# Editing a nanobody against a Streptomyces Uma2 family endonuclease

The surface that the nanobody covers on this Streptomyces Uma2 family endonuclease is made of largely hydrophobic strands, bordered by a helix and by loops that expose polar side chains and backbone. All structures here are modeled, and every statement about binding is a prediction drawn from those models rather than a measurement.

Target sequence: MSVAEEHTGVITQDDFEELARVGYRIHEAIRLEFVNGKIGVKKLPDGDHGRMIIRLAQKCLQQTQGLWLHQGQGLRVGPYRSGNAIPDAVLAPDDAFEGQSDWPEPDAVLMVVEVTSWDSDTNQRDRIDKPRAYAETGIPVYLLVDRDNHELRVHWGPANGSTS

Starting nanobody: EVQLVESGGGLVQAGGSLRLSCAASGFTFSIGITTWYRQAPGKEREWVAAIFPLDLIDYADSVKGRFTISRDNSKNTVYLQMNSLKPEDTAVYYCNVLVALSGSKKYEYWGQGTQVTVSS

Predicted structure:
Amino acid sequence: MSVAEEHTGVITQDDFEELARVGYRIHEAIRLEFVNGKIGVKKLPDGDHGRMIIRLAQKCLQQTQGLWLHQGQGLRVGPYRSGNAIPDAVLAPDDAFEGQSDWPEPDAVLMVVEVTSWDSDTNQRDRIDKPRAYAETGIPVYLLVDRDNHELRVHWGPANGSTS
Amino acid sequence: EVQLVESGGGLVQAGGSLRLSCAASGFTFSIGITTWYRQAPGKEREWVAAIFPLDLIDYADSVKGRFTISRDNSKNTVYLQMNSLKPEDTAVYYCNVLVALSGSKKYEYWGQGTQVTVSS
């Protein structure tokens, strides 16, 4: 057996990415993630979720020149970039993903944003698994908009900025 | 070309205050993550305060309530207001910027540092 089978368990990242592509082709609302070796379904946003993202995007446009709050952008994440996530928003230059695959490398990403919902499976992924994956990726900031506790949580890991 | 210049360091008595400035050219602070670090002799460099895009801010526990980071976009300058200074705050303070100007990559820049000395 190859070392790759020991590493990925049942499904490889290449298998996942093909599954995700086929799923989206069947229906554009089907959005899959591959985090911590598990396939998850990205929940469709509701209106309150969308309003929160739009307000952040408006703030981004007011405060920055050349940064955009990208929505629906998939990224390769985690150690060895072996996971796949679709943050609710990604703060990066407007041209950061130009000409790249469906799952670009996150090297220009300054911040990812997740808006939680009342769902215990989403809360575990959003509060624990994704922040860990993003930190392991080298994305310096993870902003959790916590609708359940009515707060913003910033997960800042200076490993990218403190390694001199 | 990105350049960062720190200023405002000096000698101060315990309990006093100093305001550090980091002036930038070659980019706008609002598009990056700006972090103040410090390094005392014989110790590893440590972060103390960070200001992120969208006006998000974080502090190290050791300085919460005493230090305030801010950004003045009209002067393209980030400040660190340091109050209630203690001898253990003695260090060289560095301005650091992590920025993605264009393309698919982030870049890190450091200033040369400014000395803060707090006497007892």
């Amino acid at each position: 057996m190859s070392v790759a089978e020991e590493h990925t368990g049942v499904i490889t990242q290449d298998d996942f990415e093909e599954l995700a592509r086929v799923g989206y082709r069947i229906h554009e609302a089907i959005r899959l993630e591959f985090v911590n070796g598990k396939i998850g379904v990205k929940k469709l946003p509701d209106g309150d979720h969308g309003r929160m993202i739009i307000r952040l995007a408006q703030k981004c446009l007011q405060q920055t020149q050349g940064l955009w709050l990208h929505q629906g952008q998939g990224l390769r994440v985690g150690p060895y970039r072996s996971g796949n996530a679709i943050p609710d928003a990604v703060l990066a230059p407007d041209d950061a993903f130009e000409g790249q695959s469906d799952w670009p490398e996150p090297d220009a990403v300054l911040m990812v944003v997740e808006v939680t919902s009342w769902d215990s499976d989403t809360n575990q992924r959003d509060r624990i698994d994704k922040p860990r994956a993003y930190a392991e990726t080298g994305i310096p900031v993870y902003l959790l908009v916590d609708r359940d506790n009515h707060e913003l949580r910033v997960h800042w890991g200076p490993a990218n900025g403190s390694t001199s | 070309e990105v350049q960062l210049v720190e200023s405002g360091g000096g000698l101060v008595q315990a309990g006093g205050s100093l305001r550090l400035s980091c002036a930038a050219s070659g980019f706008t602070f609002s598009i990056g993550i700006t972090t103040w670090y410090r390094q005392a002799p014989g110790k590893e460099r440590e972060w103390v305060a960070a200001i992120f895009p969208l006006d998000l801010i974080d502090y190290a526990d050791s300085v919460k309530g005493r230090f305030t980071i801010s950004r003045d976009n009209s002067k393209n300058t980030v400040y660190l207001q340091m109050n209630s200074l203690k001898p253990e705050d003695t260090a060289v303070y560095y301005c650091n910027v992590l920025v993605a100007l264009s393309g698919s990559k982030k870049y890190e820049y450091w200033g040369q540092g400014t000395q803060v000395t707090v006497s007892s």

At the start, the binder's CDR1 lies near target Gln63 and Thr64. CDR2 reaches from the target helix at Lys59 to Trp156, and CDR3 follows the target loops around Asp95 and Asp107. Each round edits the template, the best design so far, and is judged against it.

## Round 1: P53I

P53I in CDR2 is predicted to be beneficial. Binder Pro53 rests against target Leu91, whereas isoleucine reaches Cys60 and Gln63 on the target helix. The neighboring binder Phe52 gains target Leu91 and Leu110. Better nonpolar packing plausibly outweighs the hydrogen bonds that binder Ser30 and Asp55 lose to target Gln63. The edit enters the template.

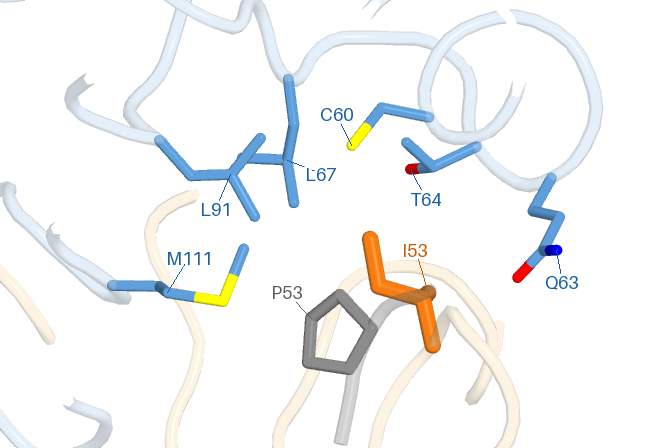
P53I near target Cys60, Gln63 and Leu91, with the old side chain gray, the new one orange and target residues blue. Only one of the repeated predictions is pictured each time, with dashes for its possible hydrogen bonds; the text counts only contacts that most of the models share.

## Round 2: I57T and K106R

Predicted affinity falls with I57T in CDR2 and K106R in CDR3. Threonine gives up a faint contact with target Trp156. Arginine keeps the lysine's contacts and adds hydrogen bonds to the backbone of target Pro106 and Gly138, but binder Phe52 loses target Leu91, Leu110 and Met111. The extra bonds may not repay that lost packing, though neither edit is tested alone.

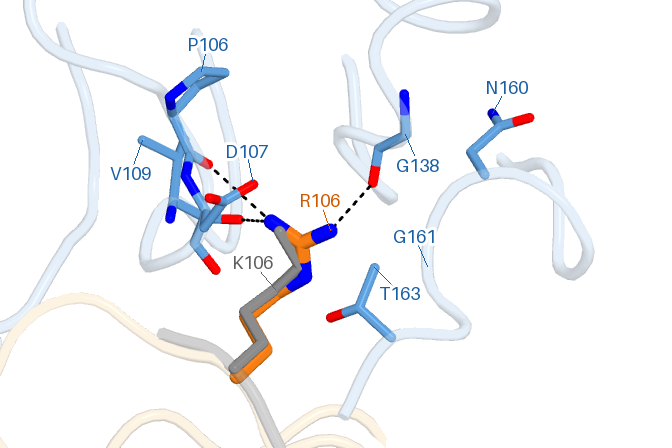
K106R beside target Pro106, Asp107, Val109 and Gly138.

## Round 3: I57L

I57L is predicted to be neutral, and the template stays. Either side chain only grazes target Trp156, which suggests little to gain from reshaping it. Binder Ser102 loses its hydrogen bond to target Asp95 without evident cost.

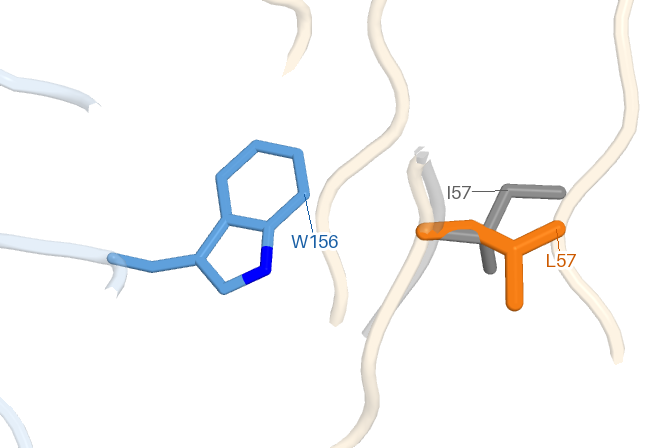
I57L beside target Trp156.

## Round 4: L98K

L98K in CDR3 is predicted to be strongly deleterious. Binder Leu98 lies against target Pro140, while the lysine variant cannot be placed reliably on the target. One likely reason is the cost of burying a charge at a nonpolar contact.

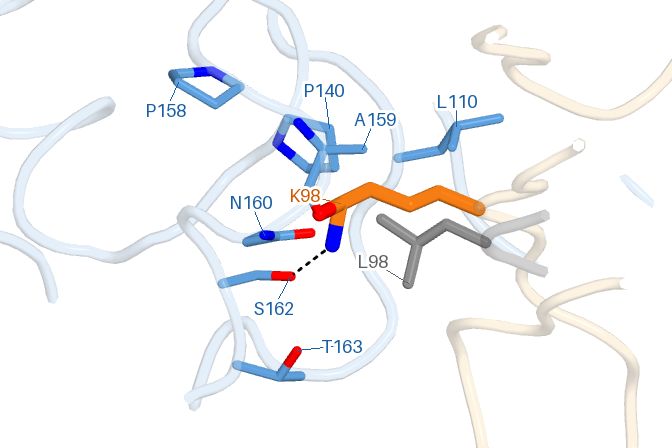
L98K near target Leu110 and Pro140.

## Round 5: I51F

With I51F in CDR2, predicted affinity falls. Isoleucine just brushes target Trp156, and phenylalanine finds no lasting partner. Binder Phe52 loses target Leu91 and Leu110, and binder Ile33 loses target Val141, so the bulky ring may disturb nearby side chains.

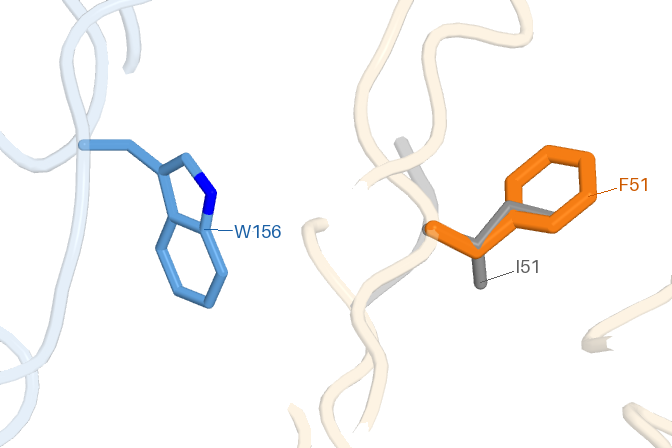
I51F beside target Trp156.

## Round 6: L54P

L54P in CDR2 is predicted to be deleterious. Like leucine, proline meets target Leu56, Lys59 and Cys60 and keeps a backbone hydrogen bond to target Gln63. Binder Phe52 loses target Val141, but other contacts appear, so the contacts do not clearly explain the result.

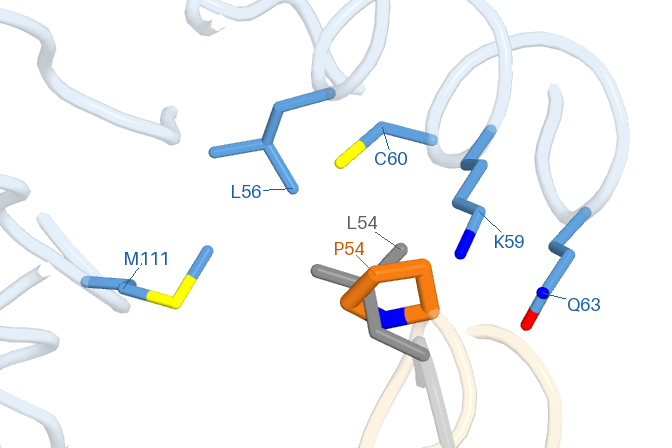
L54P beside target Leu56, Lys59, Cys60 and Gln63.

## Round 7: F52M and A100I

Predicted affinity falls sharply when F52M in CDR2 is paired with A100I in CDR3. Methionine keeps target Val141 and Trp156 and adds Val154, but lacks the ring's contacts with Leu91, Leu110 and Met111. Binder Ile100 keeps target Pro93 and Leu110 but loses Ala108, and binder Ile53 leaves the helix. Either the missing ring or the added CDR3 bulk could be responsible.

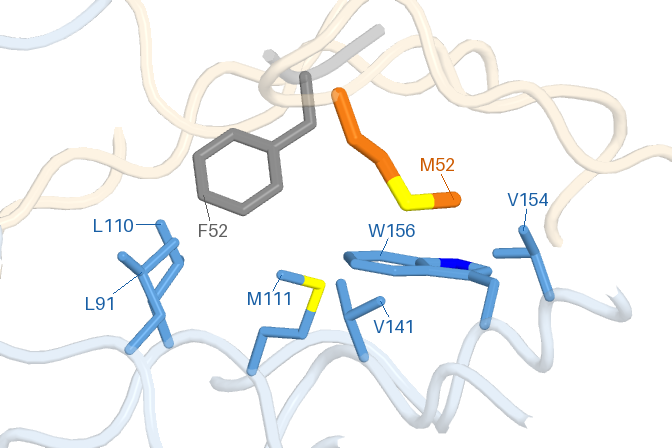
F52M among target Leu91, Leu110, Met111, Val141 and Trp156.

## Round 8: F52E and D58S

Together, F52E and D58S in CDR2 are predicted to be highly deleterious. Glutamate holds none of the ring's hydrophobic contacts, and binder position 58 shifts from target Trp156 to Thr163. Binder Ile53 and Leu54 also lose their links to target Gln63. A carboxylate probably suits this nonpolar patch poorly, although its effect is not separated from that of D58S.

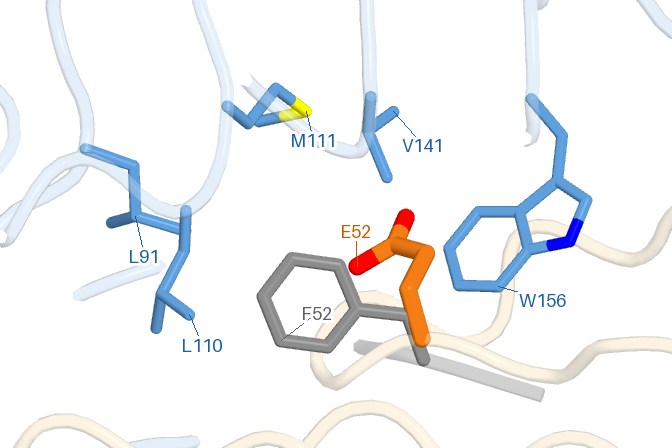
F52E among target Leu91, Leu110, Met111, Val141 and Trp156.

## Round 9: A100Y

A100Y makes predicted affinity fall steeply. Tyrosine trades target Ala108 for Leu67. Meanwhile, binder Ser102 and Gly103 lose their hydrogen bonds to target Asp95, and binder Ser104 loses its backbone pairing with target Ala108. A large side chain seems to push CDR3 away from these partners.

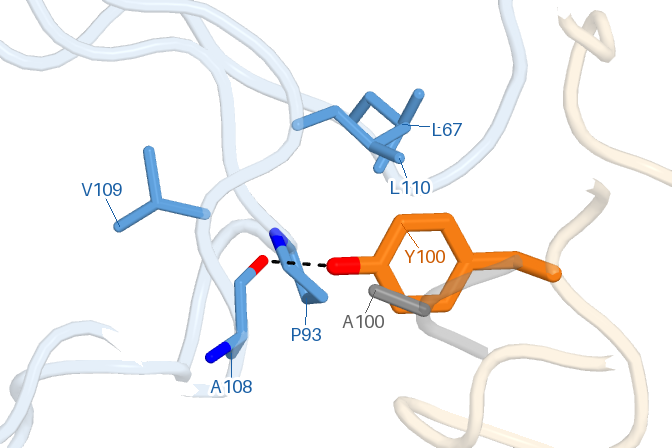
A100Y near target Leu67, Pro93, Ala108 and Leu110.

## Round 10: S30T and I31D

Predicted affinity rises with S30T and I31D in CDR1. Serine only skims target Gln63 and Thr64, whereas threonine hydrogen-bonds with both and nestles against Thr64. Aspartate exchanges isoleucine's packing against target Thr64 and Leu67 for hydrogen bonds to Thr64 and the backbone of Gln65 and Gly66.

Short polar side chains appear to suit this loop's exposed backbone, though the credit cannot be divided between the edits. Both join P53I in the template.

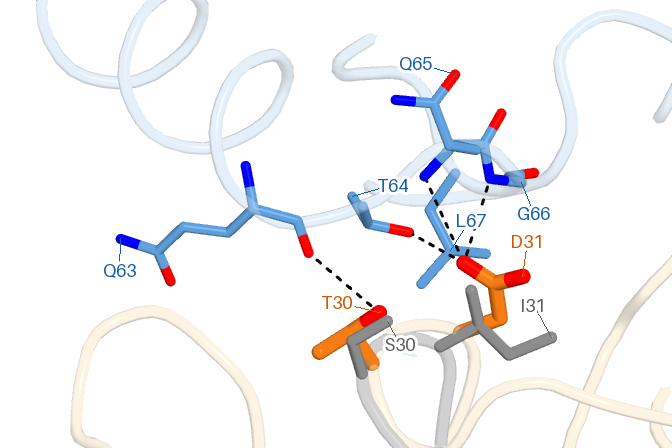
S30T and I31D beside target Gln63, Thr64, Gln65 and Gly66.

## Round 11: I53A and A100R

The combination of I53A and A100R is predicted to be strongly deleterious, and no dependable bound arrangement emerges. In the template, binder Ile53 touches target Cys60 and Gln63, and binder Ala100 fits against target Pro93 and Ala108. Alanine may leave a gap at the first site, and arginine may crowd the second.

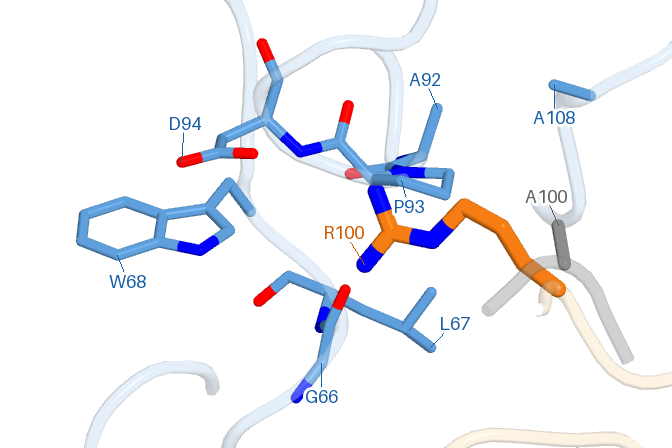
A100R superimposed on the template's pose, near target Leu67, Pro93 and Ala108.

## Round 12: T30Q and L54G

With T30Q and L54G, predicted affinity falls a long way. The binder's placement becomes uncertain, so only the old contacts offer clues. Glycine removes the side chain that covers target Leu56, Lys59 and Cys60, while glutamine may be too long to reproduce threonine's bonding at target Gln63 and Thr64.

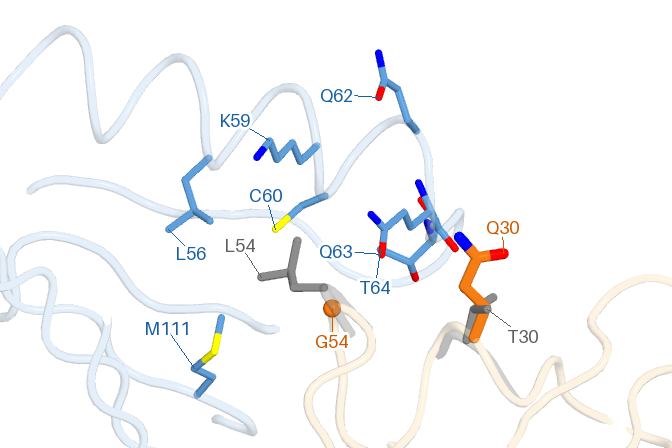
T30Q and L54G overlaid on the template's pose, near target Lys59, Cys60, Gln63 and Thr64.

## Round 13: I53L and L98I

I53L with L98I is predicted to be deleterious. Binder Leu53 turns from the helix toward target Leu67, Leu91 and Leu110, while binder Ile98 keeps target Pro140 but loses Leu110. CDR1 also loses hydrogen bonds to target Thr64 and Gly66. Both edits preserve size and hydrophobicity, so branching probably matters at one or both positions.

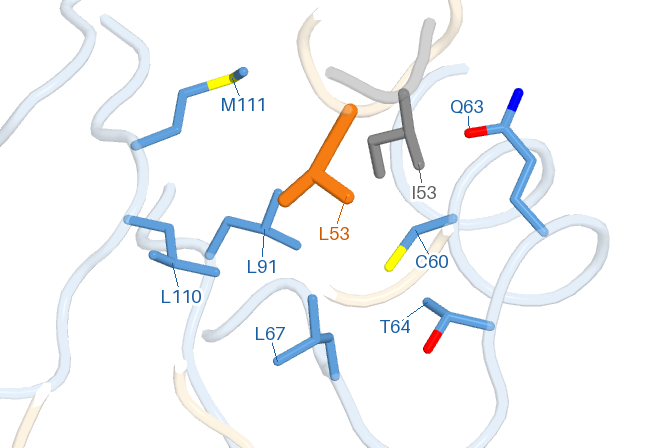
I53L among target Cys60, Gln63, Leu67, Leu91 and Leu110.

## Round 14: L54T

L54T brings a large fall in predicted affinity, and the modeled complex is unreliable. Threonine is shorter and more polar than leucine, and presumably cannot replace its packing against target Leu56, Lys59 and Cys60.

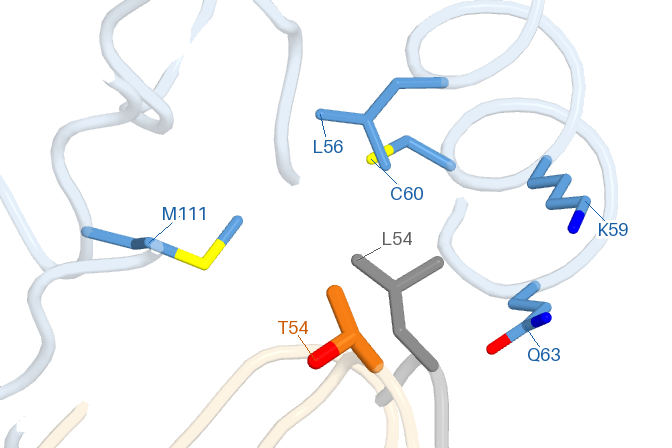
L54T placed on the template's pose, beside target Leu56, Lys59 and Cys60.

## Round 15: I57L

On the updated template, I57L is again predicted to be neutral and is not kept. Contact with target Trp156 remains marginal. Some packing is lost elsewhere, including that of binder Phe52 with target Val141, at no apparent cost.

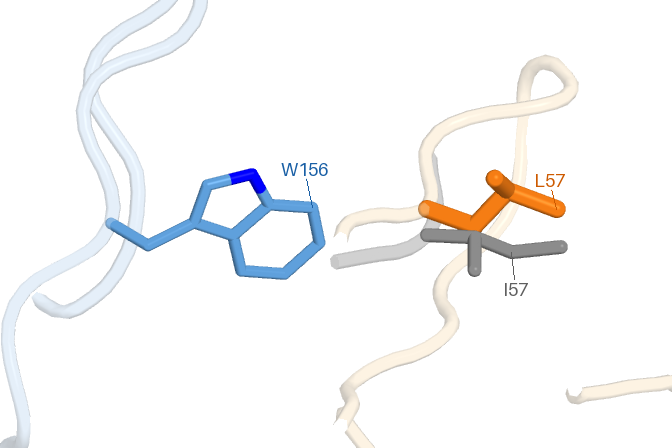
I57L next to target Trp156.

## Round 16: L54S

L54S is predicted to be severely deleterious, with no trustworthy placement of the binder. Serine offers little nonpolar surface to target Leu56, Lys59 and Cys60. A need for such surface would fit the threonine and glycine variants too, as well as the smaller penalty for proline, which keeps those contacts.

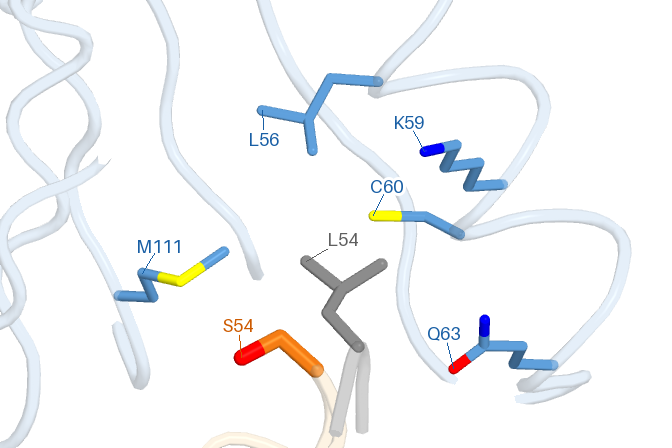
L54S overlaid on the template's pose, beside target Leu56, Lys59 and Cys60.

## The design with S30T, I31D and P53I

The best design overall is the template from round 10, carrying S30T, I31D and P53I. Its predicted affinity is far above that of the starting nanobody, and its interface is modeled with confidence.

Final nanobody: EVQLVESGGGLVQAGGSLRLSCAASGFTFTDGITTWYRQAPGKEREWVAAIFILDLIDYADSVKGRFTISRDNSKNTVYLQMNSLKPEDTAVYYCNVLVALSGSKKYEYWGQGTQVTVSS

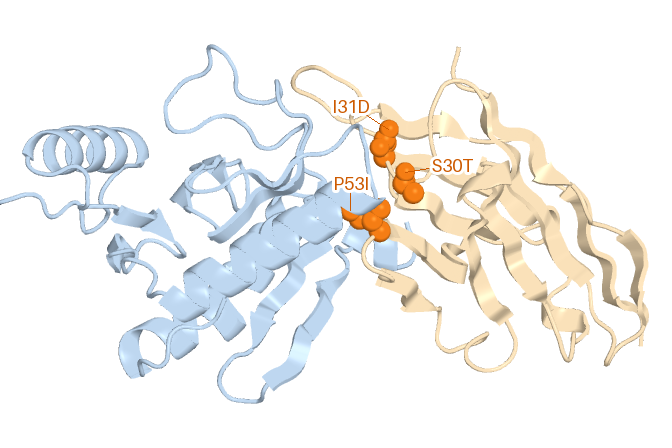
The whole final complex, with the target pale blue, the binder pale orange and the side chains changed by S30T, I31D and P53I as orange spheres.

## What this target wants from a binder

The predictions favor a hydrophobic center in CDR2. Binder Phe52 spreads its ring over target Leu91, Leu110, Met111 and Val141, while binder Ile53 and Leu54 supply branched nonpolar side chains to the helix. In CDR3, they favor a nonpolar Leu98 against target Pro140 and a small Ala100.

Around this center, they favor hydrogen bonds to the target's loops. Binder Thr30 and Asp31, as a pair, engage target Gln63 through Gly66. Binder Ser102, Gly103, Ser104 and Lys106 hold target Asp95 and the backbone from Asp107 to Val109.

The predictions argue against charge at binder position 98 and probably 52, small or polar residues or proline at 54, and bulky rings at 51 and 100. Position 57 accepts isoleucine or leucine about equally. A new contact is best judged together with what the rest of the interface loses.